# A nanobody against a MerR family regulator

The binder covered a largely helical surface of a MerR family transcriptional regulator from Streptosporangiales, where nonpolar side chains lay among charged ones beside a short loop. Every judgment of binding here came from scoring the interface of a predicted structure, so neither structures nor outcomes were measured.

Target sequence: MSLPMDDEHAALFTVGQVADMLEVQQAFLRRIDTQQVVSPQRSAGGQRRYSRSEIGRIQQVVTMMDQGMTLPAIRHIIELQHQLAEITRERDELAARLAAHTRGSASDERAGEGGDESSR

Starting nanobody, numbered sequentially along the chain: EVQLLESGGGEVQPGGSLRLSCAASGFAFEFHDVSWYRQAPGKQREWVSTISFQGITNYAESVKGRFTISRDNAKNTLYLQMSSLRAEDTAVYYCAKEGRSSEFSKYPERHTYWGQGTLVTVKP

Predicted starting complex, target first:
Amino acid sequence: MSLPMDDEHAALFTVGQVADMLEVQQAFLRRIDTQQVVSPQRSAGGQRRYSRSEIGRIQQVVTMMDQGMTLPAIRHIIELQHQLAEITRERDELAARLAAHTRGSASDERAGEGGDESSR
Amino acid sequence: EVQLLESGGGEVQPGGSLRLSCAASGFAFEFHDVSWYRQAPGKQREWVSTISFQGITNYAESVKGRFTISRDNAKNTLYLQMSSLRAEDTAVYYCAKEGRSSEFSKYPERHTYWGQGTLVTVKP
Repeated sequence: MSLPMDDEHAALFTVGQVADMLEVQQAFLRRIDTQQVVSPQRSAGGQRRYSRSEIGRIQQVVTMMDQGMTLPAIRHIIELQHQLAEITRERDELAARLAAHTRGSASDERAGEGGDESSR
Repeated sequence: EVQLLESGGGEVQPGGSLRLSCAASGFAFEFHDVSWYRQAPGKQREWVSTISFQGITNYAESVKGRFTISRDNAKNTLYLQMSSLRAEDTAVYYCAKEGRSSEFSKYPERHTYWGQGTLVTVKP
């Protein structure tokens, strides 16, 4: 069955629902939250609520454990992935600023940017 | 309950192409690895290809470069695009949901769910 919403960051799912979807023990989900590997949001009543994005991350953890990784190693890998995503976002933003600045300076020199004859 | 329904099989000439589909229901398809297997007459069922929930693909050596596995999570459907087909590709092709085997699994033992299969015949 598919998830009910397109907003992958909306925290919609209980620990029981996630355990059923991923076919893992609820104790496992609690452990990876406690060890700060994947930590869901809490509802007003203090219950764990997971987003689709967090469910996807839990599945990545499961895959890494099946490959023999320890939770501390997995936590480190996930942290590095987050840092890489941030650096990539910053790099892309700076590249876009540079391109816009260069385009503004070179807008009068558009000769040689021609039709596409390489595709087909 | 887990249901897997394959379609798209048929007869094809050597060198030809076919696209298999597998309609999945009864589980959260987008969060599970799914696979194709095949079984030729008189042979054991053999693994063909797997696509992870993240879209990472792996292939048996015998089909690399000729077969492409893909998934459409919005439609709960697994695909196998087969090209450059050979007589040895003749088999019943099965869609499979891979079970978990790790200590954190809800189930004490791995259980793979199978579809009914779809026959692919490559003419000699």

## CDR1 and CDR3 around the target's Leu22

The first candidate had tryptophan in place of Phe31 and glutamate in place of Lys106. Phe31, in CDR1, had rested against the target's Leu22 and Ile55. Lys106, in CDR3, had formed a salt bridge with target Asp20 and a backbone hydrogen bond with Glu23.

The pair was superior to the start by the score and became the running best. Trp31 additionally reached target Met21, Arg52 and Gly56, whereas Glu106 lost both bonds. The larger ring's broader coverage was the likely benefit, although neither change was tested alone.

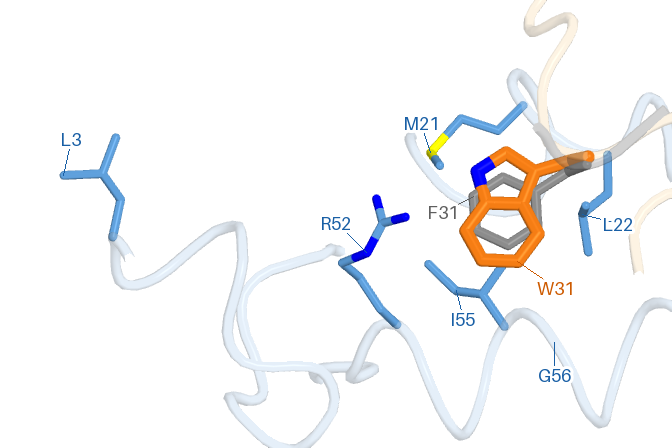
Tryptophan (orange) in place of Phe31 (gray), with target residues including Met21, Leu22, Arg52 and Ile55 in blue. In every panel, a dashed line is a polar contact in that particular model; a bond that most other predictions lack is treated as absent in the text.

Next came threonine in place of Gly99, which had no stable contact, and glycine in place of Arg100, which had hydrogen-bonded to the target's Leu22 backbone and Gln59 and touched Val62.

Predicted affinity was higher, and both changes were kept. Thr99 made no lasting contact and Gly100 only grazed target Asp66, but the binder's Glu106 gained a backbone bond with target Glu23. The loop may have settled better without the bulky arginine.

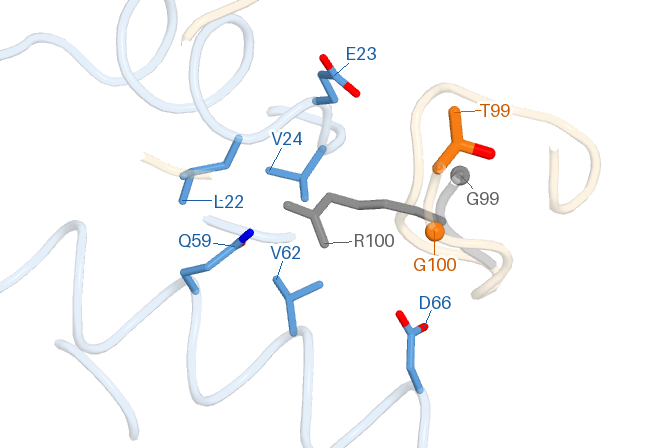
Threonine in place of Gly99 and glycine in place of Arg100, with target Leu22, Gln59, Val62 and Asp66.

## Binder position 31 and the surrounding loops

The third candidate carried tyrosine in place of Trp31 and leucine in place of Glu103. Trp31 had covered target Met21, Leu22, Arg52 and Ile55, while Glu103 had bonded to target Gln25 and paired with the target's own Arg31.

It was far inferior by the score and was discarded. Tyr31 missed Arg52, Leu103 held neither partner, and the binder's Glu30 lost its salt bridge to Arg52. Losing two charge pairs probably compounded the smaller ring's cost.

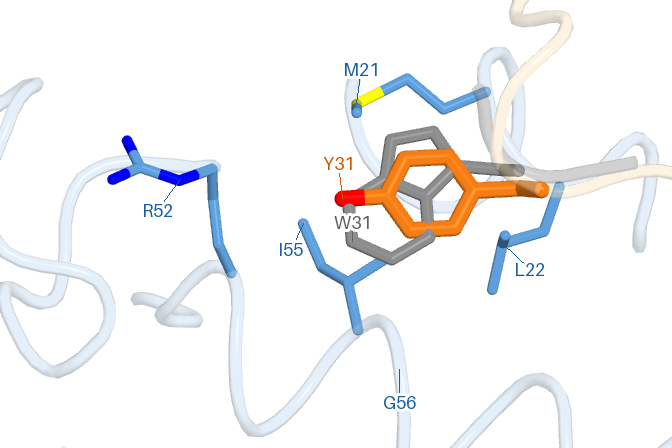
Tyrosine in place of Trp31, with target Met21, Leu22, Arg52 and Ile55.

Phenylalanine in place of Trp31, on that same patch, was then combined with lysine in place of Asn58, a CDR2 residue without a stable target contact.

This was predicted to be deleterious, so the running best stood. Phe31 retained only target Leu22 and Ile55, and Lys58 stayed out of contact, which pointed to reduced ring coverage as the cause.

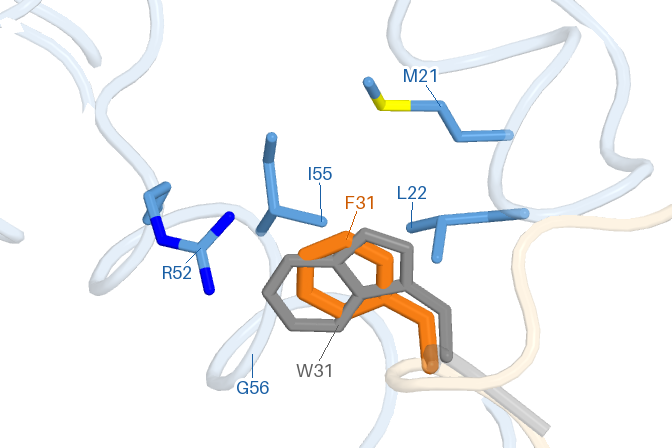
Phenylalanine in place of Trp31, with target Met21, Leu22, Arg52 and Ile55.

Another candidate put threonine in place of Trp31 at this patch and valine in place of Ser105, whose backbone had bonded to target Gln25.

Predicted affinity was much lower, and neither change was kept. The binder could not be placed reliably, so contacts offered no explanation. A small threonine would plausibly leave much of the patch uncovered.

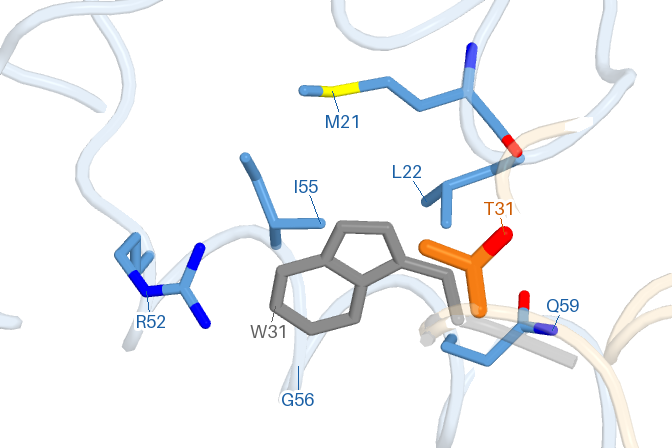
Threonine in place of Trp31, overlaid on the earlier pose, with target Met21, Leu22, Ile55 and Gln59.

Tyrosine in place of Trp31 was also paired with arginine in place of Tyr107, which had leaned on target Glu23 and hydrogen-bonded to it.

The candidate was inferior by the score and was set aside. Tyr31 lost the tryptophan's contact with target Arg52 and its backbone bond to Gln59. Arg107 found no stable partner, a reminder that opposite charges do not guarantee a salt bridge. Either change could have been responsible.

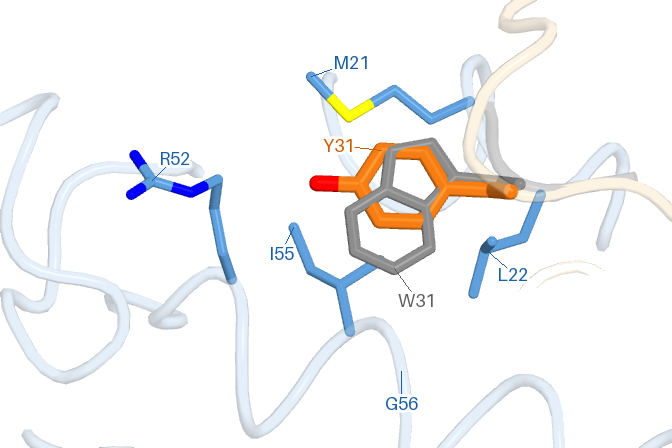
Tyrosine in place of Trp31, beside target Met21, Leu22, Arg52 and Gly56.

## CDR2 and the middle of CDR3

The seventh candidate had glutamine in place of Phe53, which had lain across target Gly56, Gln59 and Gln60, and lysine in place of Ser105, the backbone partner of target Gln25.

Predicted affinity was lower, leaving the running best unchanged. Lys105 kept the backbone bond and added a salt bridge to target Asp66, but Gln53 touched only Gln59, and the binder's Trp31 and Tyr107 also lost contacts. The new charge pair apparently did not repay the lost packing.

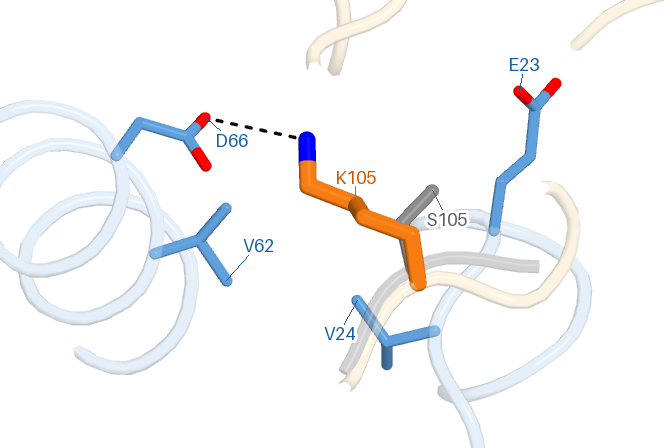
Lysine in place of Ser105, with target Glu23, Val24, Val62 and Asp66.

Lysine in place of Phe27 came next, with isoleucine in place of Phe104. Phe27, in CDR1, had only brushed target Glu23. Phe104 had nestled against target Phe28, Arg31 and Met65, its backbone bonded to that of Gln25.

The changes were predicted to be strongly deleterious and were dropped. No dependable pose emerged to show why. Isoleucine may have fitted the aromatic site poorly, or lysine may have unsettled CDR1.

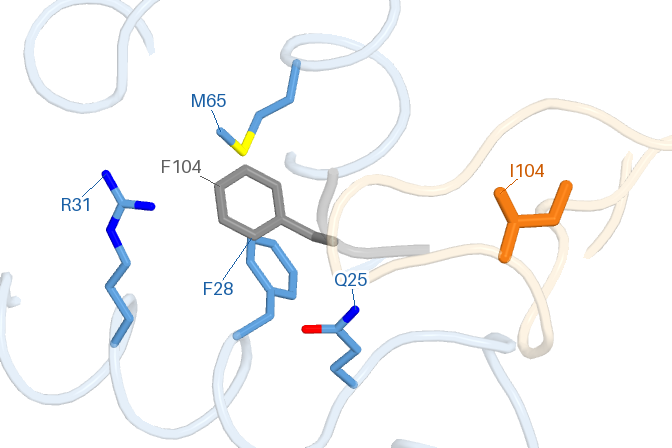
Isoleucine in place of Phe104, overlaid on the earlier pose, with target Gln25, Phe28, Arg31 and Met65.

The ninth candidate put glycine in place of Ser102, whose backbone had bonded to target Asp66, and lysine in place of Glu106, which had contacted target Glu23 and Val24.

Superior by the score, it became the running best. Gly102 made no stable contact, Lys106 kept the backbone bond with Glu23, and the binder's Phe104 now reached Asp66. Glycine's flexibility may have helped seat that ring, or the restored lysine may have better suited its acidic surroundings.

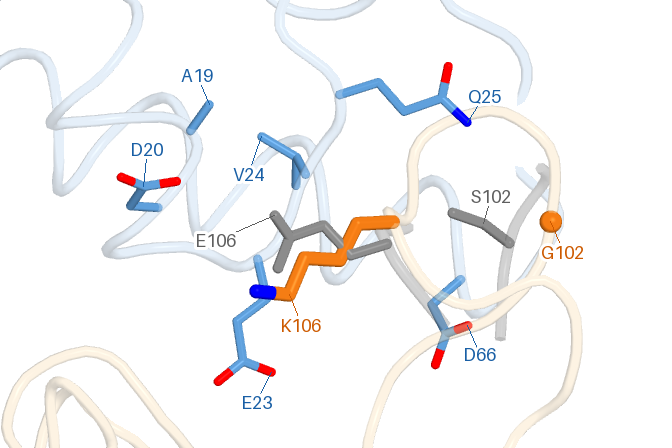
Glycine in place of Ser102 and lysine in place of Glu106, with target Asp20, Glu23, Val24 and Asp66.

## The aromatic contacts and their polar neighbours

Phenylalanine in place of Trp31 was next joined by tyrosine in place of Phe104. Trp31 had spanned target Met21, Leu22, Arg52, Ile55 and Gly56, and Phe104 had met target Phe28, Val62, Met65 and Asp66.

Predicted affinity was lower, and the pair was rejected. Phe31 lost Arg52, Gly56 and the backbone bond to target Gln59, while Tyr104 gained a hydrogen bond to Asp66 but lost Met65. Reduced packing at either site was a plausible cause.

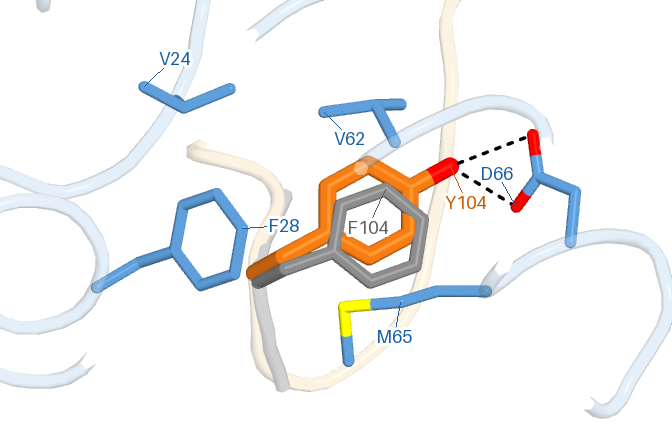
Tyrosine in place of Phe104, with target Phe28, Val62, Met65 and Asp66.

The following candidate had serine in place of Gln54, which had touched target Gln60, and aspartate in place of Glu103, the salt-bridge partner of target Arg31.

The combination was predicted to be neutral and was not adopted. Both shorter side chains gave up those interactions, suggesting that these contributed little.

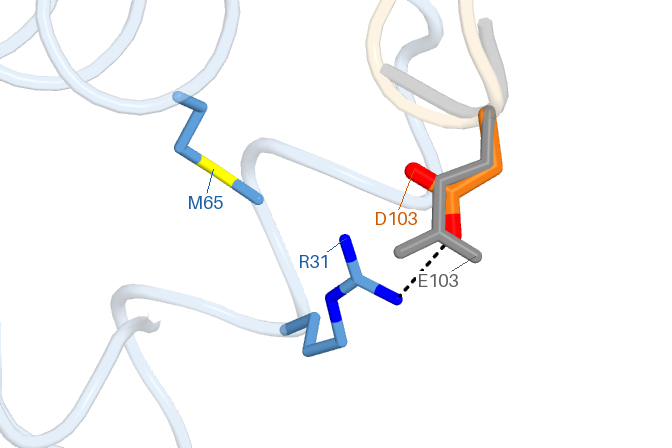
Aspartate in place of Glu103, with target Arg31 and Met65.

Tyrosine in place of Trp31, on the patch around target Leu22, was then tried with asparagine in place of Tyr107, which had rested on target Glu23.

By the score this was inferior, and the running best remained. Tyr31 lost target Arg52, Gly56 and Gln59, Asn107 scarcely reached Glu23, and the binder's Glu30 lost its salt bridge. Both replacements were probably too small to maintain the packing.

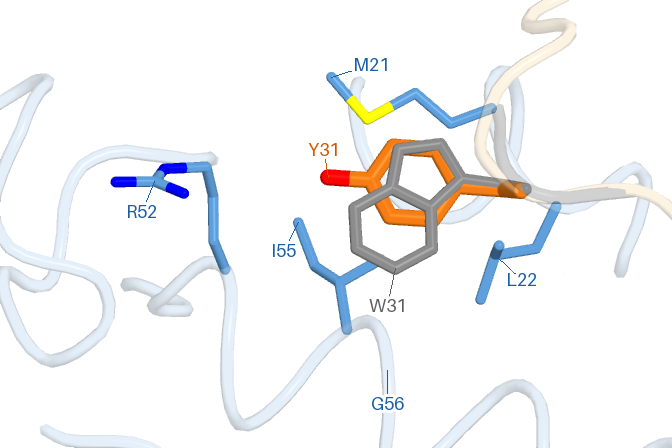
Tyrosine in place of Trp31, with target Met21, Arg52, Ile55 and Gly56.

## CDR3 at the target's Phe28 and Met65

Leucine in place of Phe104, the ring against target Phe28, Val62, Met65 and Asp66, accompanied histidine in place of Arg110, which had formed a salt bridge with Asp66.

Predicted to be deleterious, the changes were not retained. Leu104 kept its backbone bond but lay against only Phe28 and Met65, and His110 lost the bridge. Either loss could have mattered.

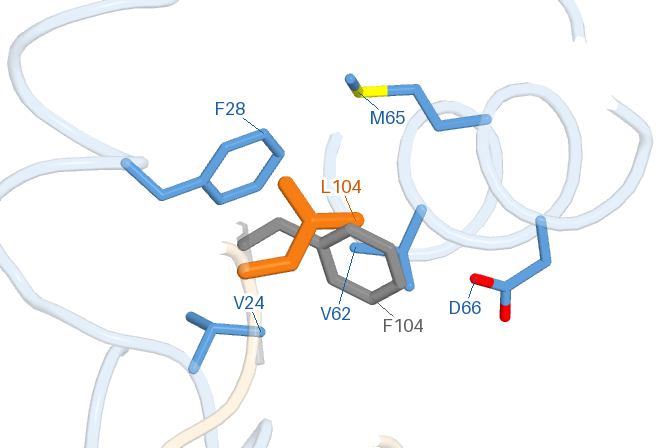
Leucine in place of Phe104, with target Phe28, Val62, Met65 and Asp66.

Another candidate had proline in place of Phe104 at the same site, and glutamine in place of Thr99, which had skimmed target Glu23.

It was far inferior by the score and was discarded. The binder shifted, and despite new bonds from Gln99 to target Leu22 and Gln59, binder residues 104 to 106 lost their backbone bonds to target Gln25 and Glu23. Proline, which lacks an amide hydrogen and constrains the backbone, probably disrupted that pairing.

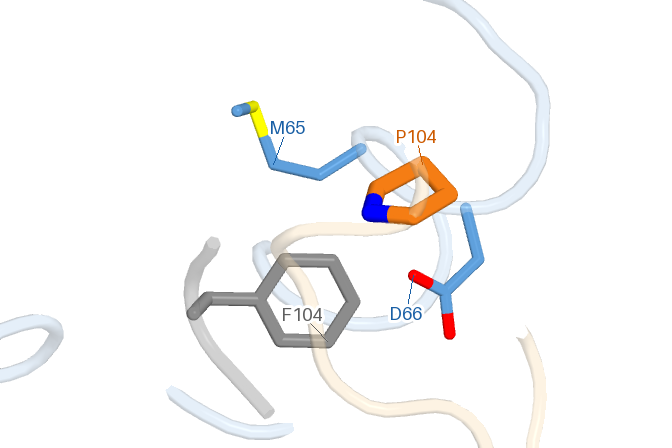
Proline in place of Phe104, with the old binder overlaid on the new pose beside target Met65 and Asp66.

## CDR1 at the target's Met21

Isoleucine in place of His32 was combined with arginine in place of Ser101. His32 had hydrogen-bonded to the target's Met21 backbone and touched Leu22 and Glu23, while Ser101 had only grazed target Asp66.

Predicted affinity was lower, and the running best held. Ile32 made only faint contacts, and Arg101 remained marginal at Asp66. Loss of histidine's hydrogen bond and close fit was the likelier cause.

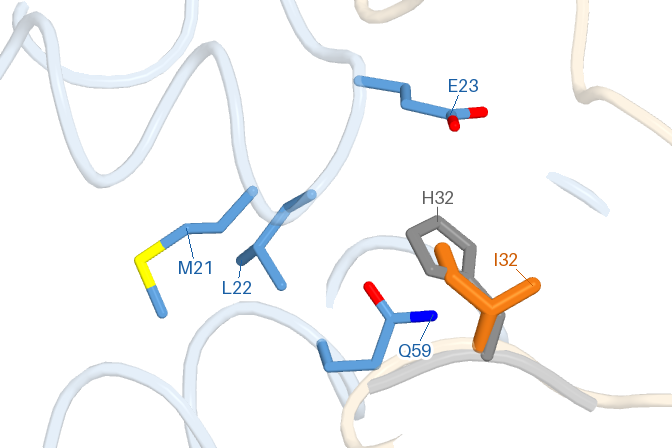
Isoleucine in place of His32, with target Met21, Leu22, Glu23 and Gln59.

## The whole interface

The best design overall was the ninth candidate, far superior to the start by the score. It differed from the start in carrying Trp31, Thr99, Gly100 and Gly102.

Final sequence: EVQLLESGGGEVQPGGSLRLSCAASGFAFEWHDVSWYRQAPGKQREWVSTISFQGITNYAESVKGRFTISRDNAKNTLYLQMSSLRAEDTAVYYCAKETGSGEFSKYPERHTYWGQGTLVTVKP

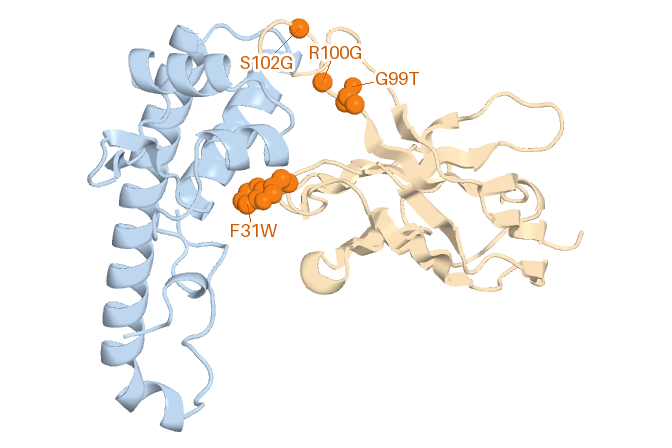
The final complex, with the target pale blue, the binder pale orange and side chains that differ from the start as orange spheres.

The predictions favored two aromatic anchors on the binder: tryptophan at 31, over the target's Met21, Leu22 and Ile55, and phenylalanine at 104, against the target's Phe28, Val62 and Met65. Support came from the binder's hydrogen-bonding His32, its aromatic Phe53, and backbone bonds from residues 104 to 106 to the target's loop. Glycines at binder positions 100 and 102 accompanied gains, while 54 and 103 tolerated shorter polar residues.

Because changes came in pairs, these preferences remained inferences. The predictions argued against shrinking either anchor, putting proline in the paired stretch of CDR3, and trading aromatic packing for an extra polar bond.